Biochemist: The target is a HicA family addiction module toxin from Candidatus Peregrinibacteria, and the binder is a nanobody.

Target sequence: MPDFPEVPQERAARAFERLGFTVDRNKGKGGHYKVYGPSGKFTILPSHLRAKGLRCNIAKFIEREDVSLEAFREEL

Starting design: QVQLVESGGGVVQAGGSLRLSCAASGSISEILSSAWYRQAPGNVRRLVAAINFDSGYTNYEDSVRGRFTISRDNAENTVSLQMNSLKPEDTAIYYCNVLFRDSAGEIVQSSWGQGTQVTVSS

Here is the predicted structure of the unmutated complex.
């Protein structure tokens, strides 16, 4: 199962932007961000990344956008 | 609703170069990001390169890193892919897209165009 590191929300958001994703900081509820992949599909980046299930879902999203988790970790 | 037109493809020998361009068929007010994808026969469309227009950061598929460069033309609202050191395995139909903010403020993807064929012979 792919694993997404527990990092601050804004650090993850900047890593996404460095990989060509688009982060909409104004459309999420409760401080959450919407993160769009290059394909136009999106996921929710929670304000807190403590729950492993949420991190796993984000990791799967990254891979579905044809980006490796290693590449993402290098941009953190 | 918004469709991109890819151009610049062709037949080239291995080791050669091509520059692909991507232009909108309609009016786009705010481009947020753009990407190039490619599709070889019998395969799915895969990401090649992406660029975030706000930050200027780029990302590349491992097999093209160091050989391909995605860029934008700030004056013409166009996206290009410079492809150097081309290999037979780069043979594919290349497609571009953009993500933009529509008049309602929603982030949407452009429609896929016909693509531009790149054929690299050995």
């Amino acid at each position: 199962m792919p694993d997404f590191p527990e990092v601050p929300q804004e650090r993850a958001a900047r890593a996404f932007e460095r990989l060509g994703f688009t982060v909409d900081r104004n459309k999420g509820k409760g401080g959450h961000y919407k993160v769009y992949g290059p394909s136009g599909k999106f996921t929710i980046l929670p304000s807190h990344l403590r729950a492993k299930g949420l991190r796993c879902n984000i990791a799967k999203f990254i891979e579905r956008e044809d980006v490796s988790l290693e590449a993402f970790r290098e941009e953190l | 609703q918004v469709q991109l037109v890819e151009s610049g493809g062709g037949v080239v020998q291995a080791g050669g170069s091509l520059r692909l361009s991507c232009a909108a068929s309609g009016s786009i007010s705010e481009i947020l990001s753009s990407a190039w994808y490619r599709q070889a026969p019998g395969n799915v469309r895969r990401l090649v390169a992406a660029i975030n227009f706000d930050s200027g950061y780029t990302n590349y598929e491992d097999s093209v890193r160091g050989r391909f460069t995605i860029s934008r033309d700030n004056a013409e609202n166009t996206v290009s892919l410079q492809m150097n050191s081309l290999k037979p395995e780069d043979t594919a139909i290349y497609y571009c897209n953009v993500l933009f903010r529509d008049s309602a403020g929603e982030i949407v993807q452009s429609s896929w165009g016909q693509g531009t064929q790149v054929t690299v012979s050995s």

How does it sit?

Structural biologist: Every structure here is modeled, so read each effect on binding as a prediction. Numbering is sequential, not an antibody scheme. CDR1 meets the target's strand residue T22, CDR2 lies along its R18 to F21 stretch, and CDR3 reaches its D24, Y36, P38 and G40. The framework joins in: the binder's Y37 and L47 rest against target P38, and its R46 forms a salt bridge with target D66.

Biochemist: With S55I and Q109L, is binding tightened or loosened?

Structural biologist: Tightened, by the look of the model. The binder's S55 only grazes target E17, whereas isoleucine lies against helix residues E17 and R18. In CDR3, leucine turns a faint touch on target S39 and G40 into real packing, though binder L99 loses G40. Greasier side chains plausibly cover these surfaces better, but neither swap can take sole credit. Both enter the incumbent, our best design so far.

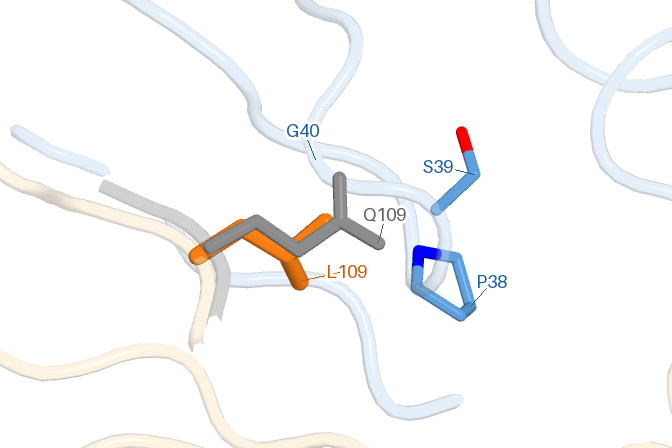
Q109L beside target P38, S39 and G40, with the old side chain gray, the new one orange and target residues blue. In every panel, a dashed line is a polar contact in that particular model; only those that persist from model to model count as bonds in the text.

Biochemist: Does R101N enhance binding?

Structural biologist: No, predicted binding falls sharply, and the design has no reliable placement. In the incumbent, this CDR3 arginine only brushes target D24. Its positive charge may matter near that acid, but so faint a contact hardly explains the loss.

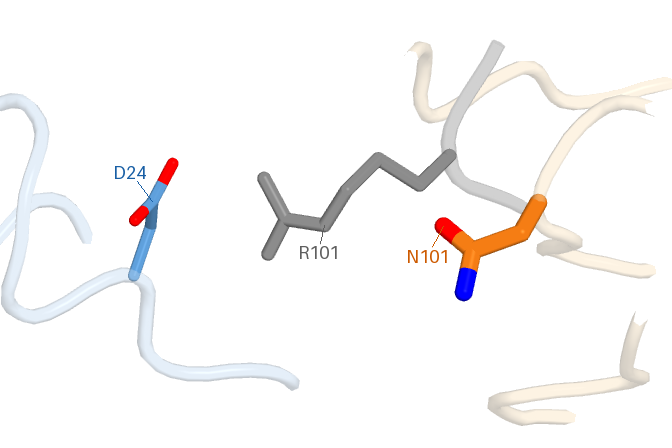
R101N laid onto the incumbent's pose, near target D24.

Biochemist: Assume G105Q is introduced. Is binding predicted to drop?

Structural biologist: Yes, it is. The CDR3 glycine skims target K27, and glutamine finds no lasting partner. The binder's L99 and V108 gain packing, but its N52, I55 and E106 lose contacts with target E17, R18 and K27, respectively. Perhaps the loop needs glycine's flexibility.

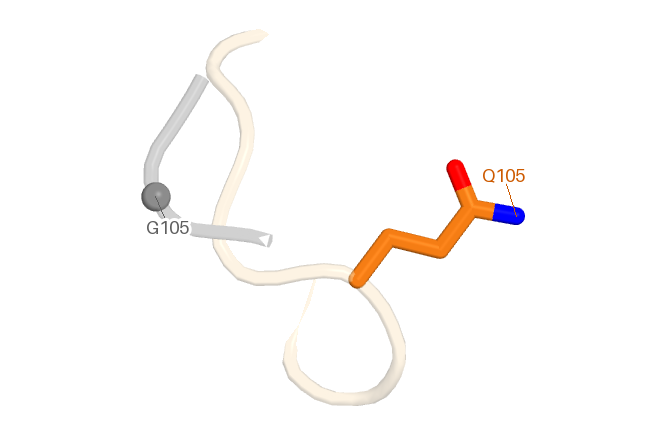
G105Q, with the old binder laid onto the new pose and no target residue close enough to draw.

Biochemist: Is binding worse or better with Y57D and R101Y?

Structural biologist: Much worse, in the prediction, with no trustworthy pose. The design gives up a CDR2 tyrosine resting on target R18 and the arginine near target D24. Replacing that arginine is already costly alone, so the aspartate's share is unclear.

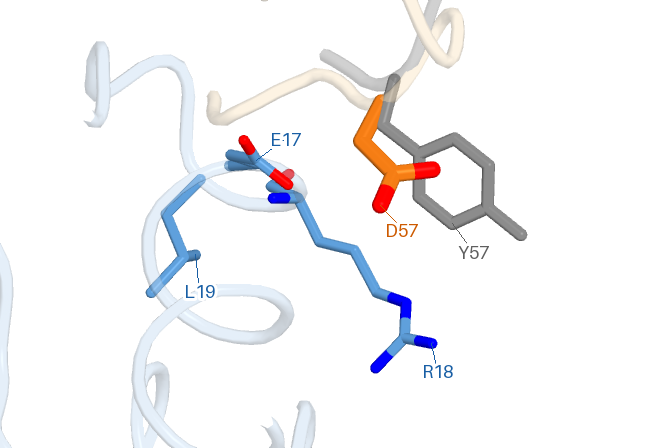
Y57D laid onto the incumbent's pose, near target E17, R18 and L19.

Biochemist: Does N59Y tighten or loosen binding?

Structural biologist: It is predicted to tighten it. The CDR2 asparagine touches only target L19. Tyrosine keeps that, extends to V67 and A71, and hydrogen-bonds to the D66 backbone. A ring with a polar tip seems well suited to a hydrophobic patch edged by backbone. This design becomes the incumbent.

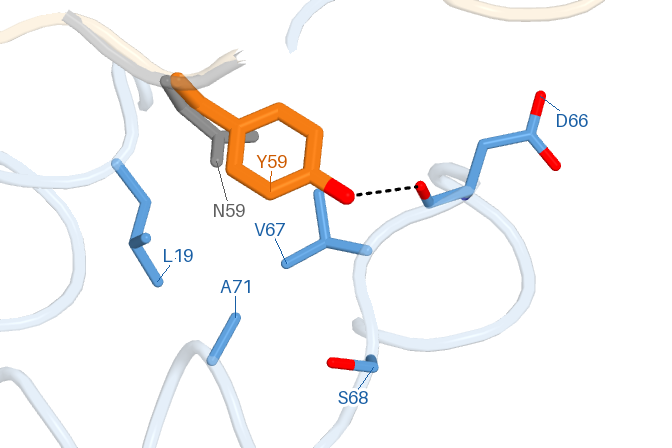
N59Y among target L19, D66, V67 and A71.

Biochemist: Does the Y59F variant enhance binding?

Structural biologist: No, it reduces modeled binding. Phenylalanine still lies against target L19 and V67, but the backbone hydrogen bond and A71 contact go, while binder L99 picks up target T22. Since the swap removes only the hydroxyl, that group probably helps anchor the ring.

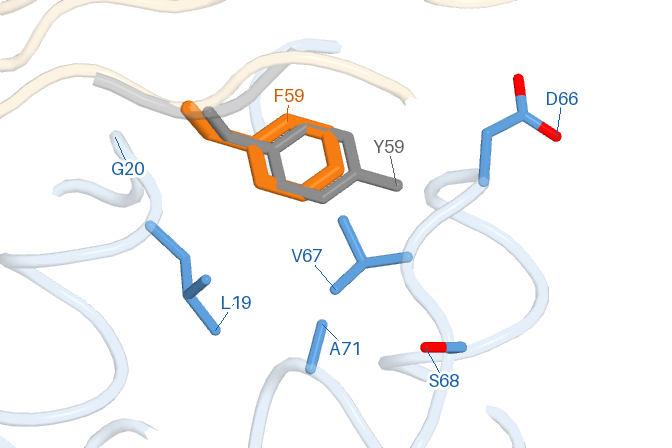
Y59F among target L19, D66, V67 and A71.

Biochemist: Suppose we have A35L and L99W. Is binding expected to drop?

Structural biologist: Yes, steeply, and no convincing complex emerges. The binder's A35 sits just off target P38, and its L99 lightly touches target T22, Y36, G37 and G40. Both replacements are bigger, so crowding is plausible, though I can't say which is responsible.

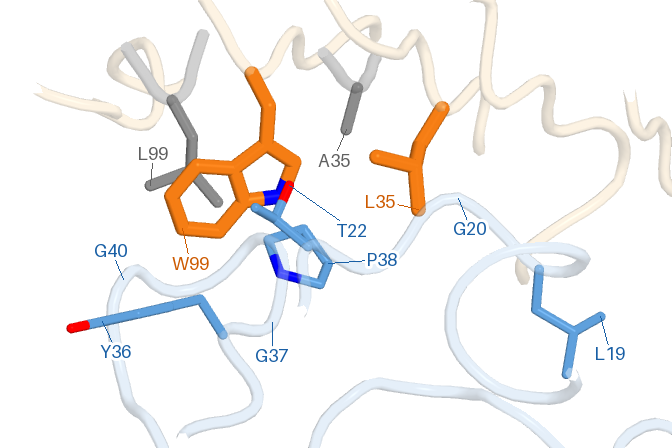
L99W and A35L near target T22, Y36 and P38.

Biochemist: Worse or better with Y57G?

Structural biologist: Much better, as computed. The tyrosine's packing against target R18 disappears, and glycine only grazes E17, R18 and G20. But the neighboring binder residue, T58, gains a backbone-to-backbone hydrogen bond with R18. I infer that removing the ring lets the main chains approach. The incumbent takes this swap.

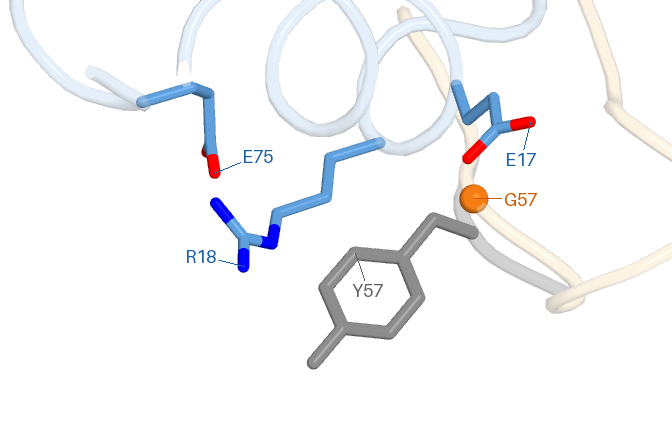
Y57G near target E17 and R18.

Biochemist: With E106Q, is binding tightened or loosened?

Structural biologist: Seemingly neither, in the model. The CDR3 glutamate forms a salt bridge with target K27, and glutamine holds no stable contact. The bridge apparently adds little, as is common when water competes for the charges. The incumbent keeps its glutamate.

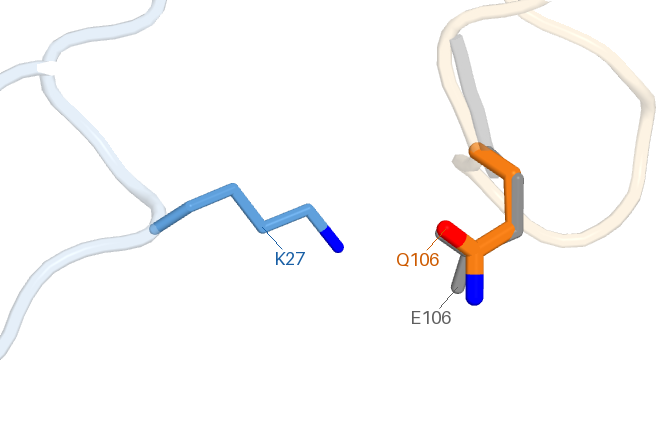
E106Q near target K27.

Biochemist: Does A50S enhance binding?

Structural biologist: No, predicted binding weakens. Like alanine, this CDR2 serine nestles against target P38, and it adds a hydrogen bond to the L19 backbone. Stripping water from a hydroxyl beside the proline may cost more than that bond repays.

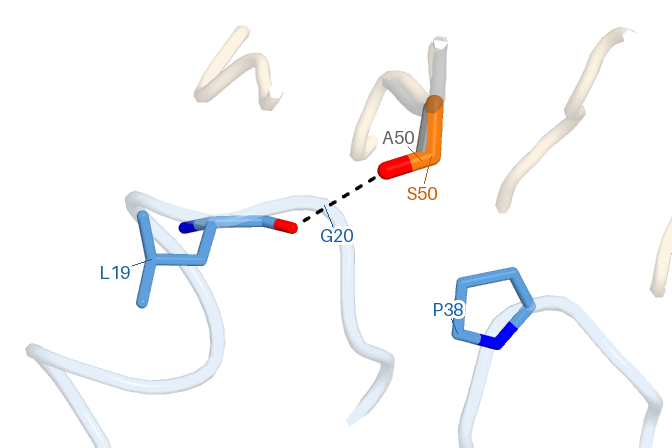
A50S beside target L19 and P38.

Biochemist: Assume I51L and L99K are introduced. Is binding predicted to drop?

Structural biologist: Yes, by a lot. Binder position 51 loses its faint touch on target G20. L99 in the incumbent lies against target T22 and Y36, while lysine keeps only T22. The binder's Y59 and N97 also lose hydrogen bonds to the target backbone, and its I107 leaves target D24. I suspect a charge in a leucine's place, but the swaps aren't separated.

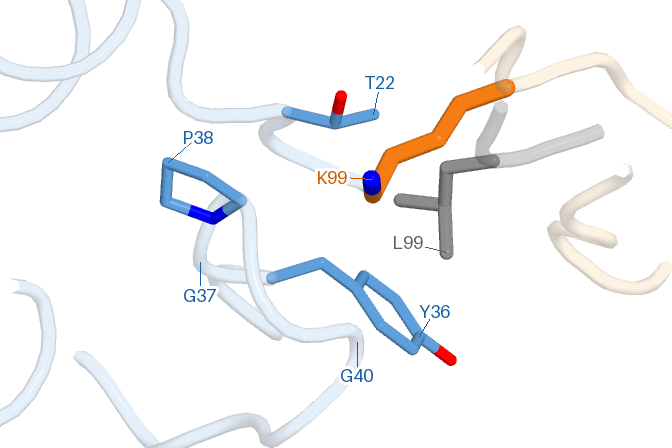
L99K near target T22 and Y36.

Biochemist: Is binding worse or better with N52F?

Structural biologist: Far worse, by the prediction, which settles on no dependable pose. The CDR2 asparagine fits against target E17 and G20 and hydrogen-bonds to the F21 backbone. Phenylalanine can't make that bond and is probably too bulky.

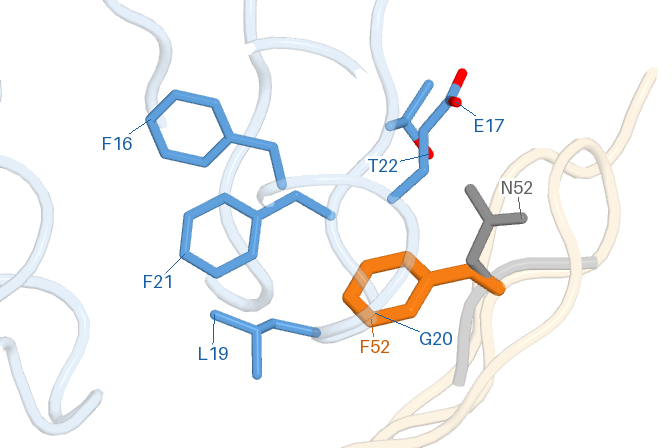
N52F laid onto the incumbent's pose, near target E17, G20 and F21.

Biochemist: Does S33D tighten or loosen it?

Structural biologist: It loosens modeled binding greatly, again leaving the placement uncertain. The CDR1 serine hydrogen-bonds to target T22. Aspartate likely forces a larger, charged group into a spot suited to a small hydroxyl.

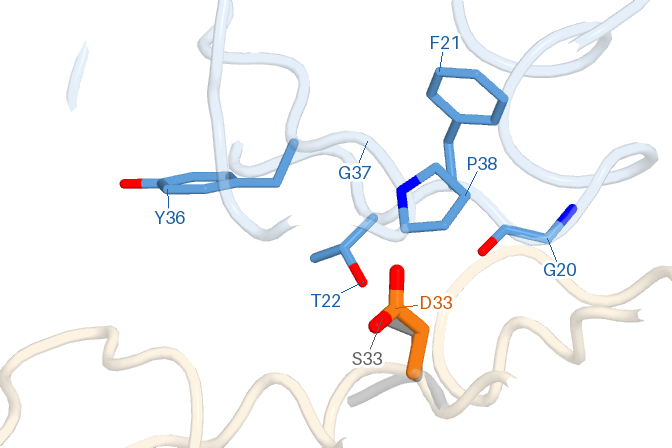
S33D laid onto the incumbent's pose, near target G20, T22 and P38.

Biochemist: Does the variant with L99V and R101E enhance binding?

Structural biologist: No, computed binding is much reduced. The shorter valine loses target Y36 and scarcely reaches T22. Glutamate finds no regular partner and might be repelled by target D24. The pose shifts, costing the binder's Y37 and Y59 hydrogen bonds to the target backbone and its L109 the contact with target S39. Either swap could contribute.

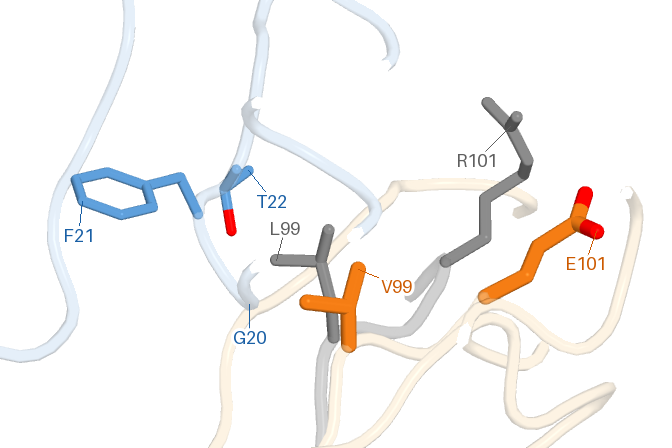
L99V and R101E, with the old binder laid onto the new pose, near target G20, F21 and T22.

Biochemist: Suppose I51V is introduced. Should binding drop?

Structural biologist: No, it's predicted to stay about level. Either CDR2 side chain only skims target G20, so the lost carbon seems to do little at the interface. The incumbent stands.

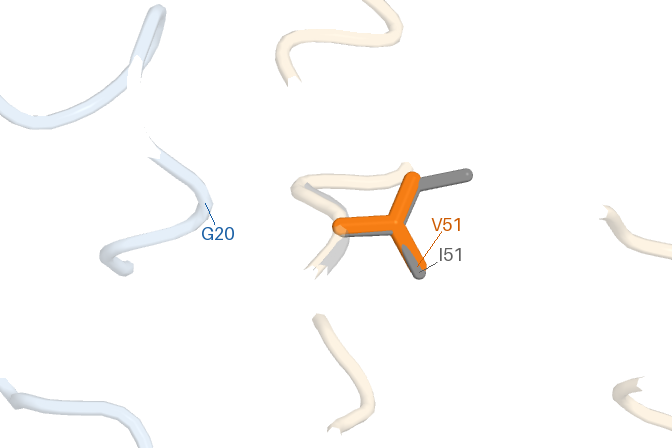
I51V near target G20.

Biochemist: Is binding worse or better with A35K?

Structural biologist: Much worse, in the model. Where alanine hardly meets target P38, lysine presses against it and hydrogen-bonds to its backbone. But the binder's Y37 loses its packing there, its L47 the backbone hydrogen bond with target D66, and its Y59 the contact with target A71. The long side chain seems to wedge its neighbors away.

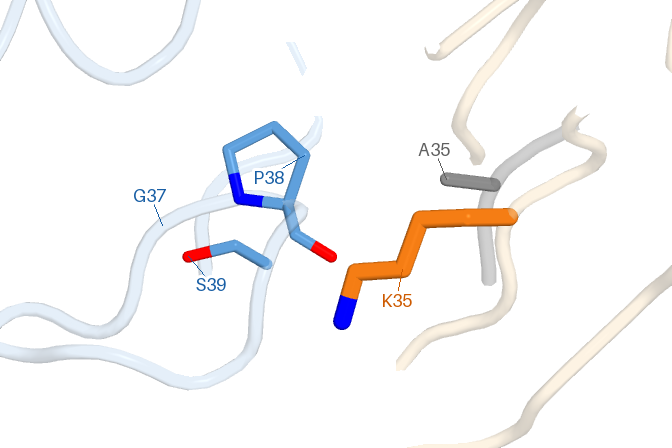
A35K beside target G37, P38 and S39.

Biochemist: With Y59R, is binding tightened or loosened?

Structural biologist: Greatly loosened, the prediction suggests. The incumbent's tyrosine covers target L19, V67, S68 and A71, its hydrogen bond now going to the S68 backbone. Arginine keeps L19 and V67, adds F21, and bonds to the L19 and E65 backbones. Yet it leaves S68 and A71, and binder L47 loses its hold on target D66. A flexible, charged chain seems a poor substitute for the ring.

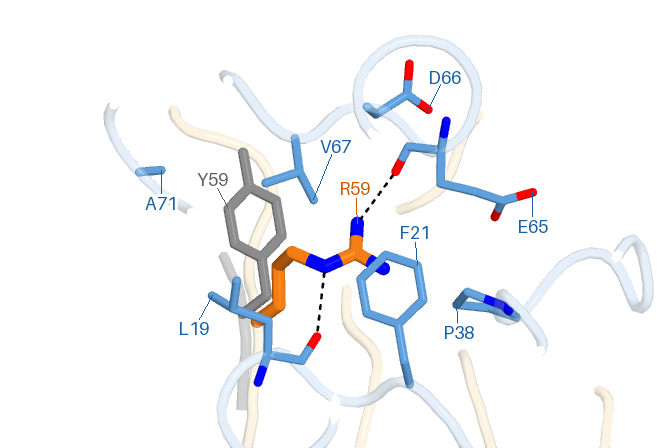
Y59R among target L19, F21, E65 and V67.

Biochemist: Do S33T and N52R enhance binding?

Structural biologist: No, they sharply reduce predicted binding. Threonine keeps the bond to target T22, adds one to the G20 backbone, and touches P38. Arginine retains G20 but loses E17 and the F21 backbone bond. The binder's Y37 loses its bond to target P38 and its I55 leaves target R18, although its D54 is relieved of a like-charge encounter with target E17. Given N52F, I suspect the arginine, but threonine's own effect is unknown.

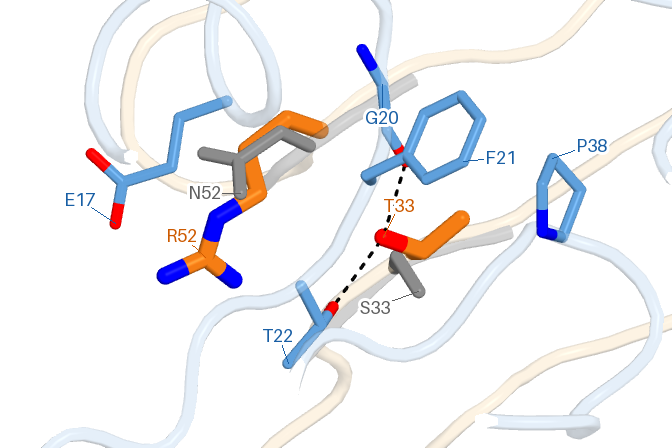
N52R and S33T near target E17, G20, F21 and T22.

Biochemist: Which design is best overall?

Structural biologist: The one carrying S55I, Y57G, N59Y and Q109L. It is predicted to bind far better than the start, with a confidently modeled interface.

Final design: QVQLVESGGGVVQAGGSLRLSCAASGSISEILSSAWYRQAPGNVRRLVAAINFDIGGTYYEDSVRGRFTISRDNAENTVSLQMNSLKPEDTAIYYCNVLFRDSAGEIVLSSWGQGTQVTVSS

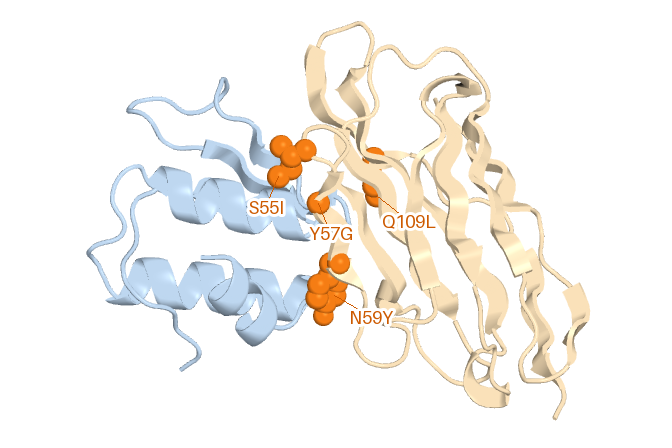
The final complex, with the target pale blue, the binder pale orange and side chains that differ from the start as orange spheres.

Biochemist: So what does this target want from a binder?

Structural biologist: The predictions favor tyrosine at binder position 59, its ring on target L19, V67 and A71 and its hydroxyl reaching backbone. They favor glycine at 57, apparently letting the main chain meet target R18, and, as a pair, isoleucine at 55 and leucine at 109. Compact polar residues suit 33 and 52, bonding to target T22 and F21. Around target P38, they favor alanines at 35 and 50, with the framework's Y37, R46 and L47 left to hold P38 and D66.

In CDR3, they support keeping R101, G105 and, less certainly, L99, which changes only alongside other swaps. Positions 51 and 106 tolerate the conservative swaps tried. The modeled results argue against bulk or new charge at 33, 35 and 52, and against adding a hydrogen bond at the expense of the surrounding fit.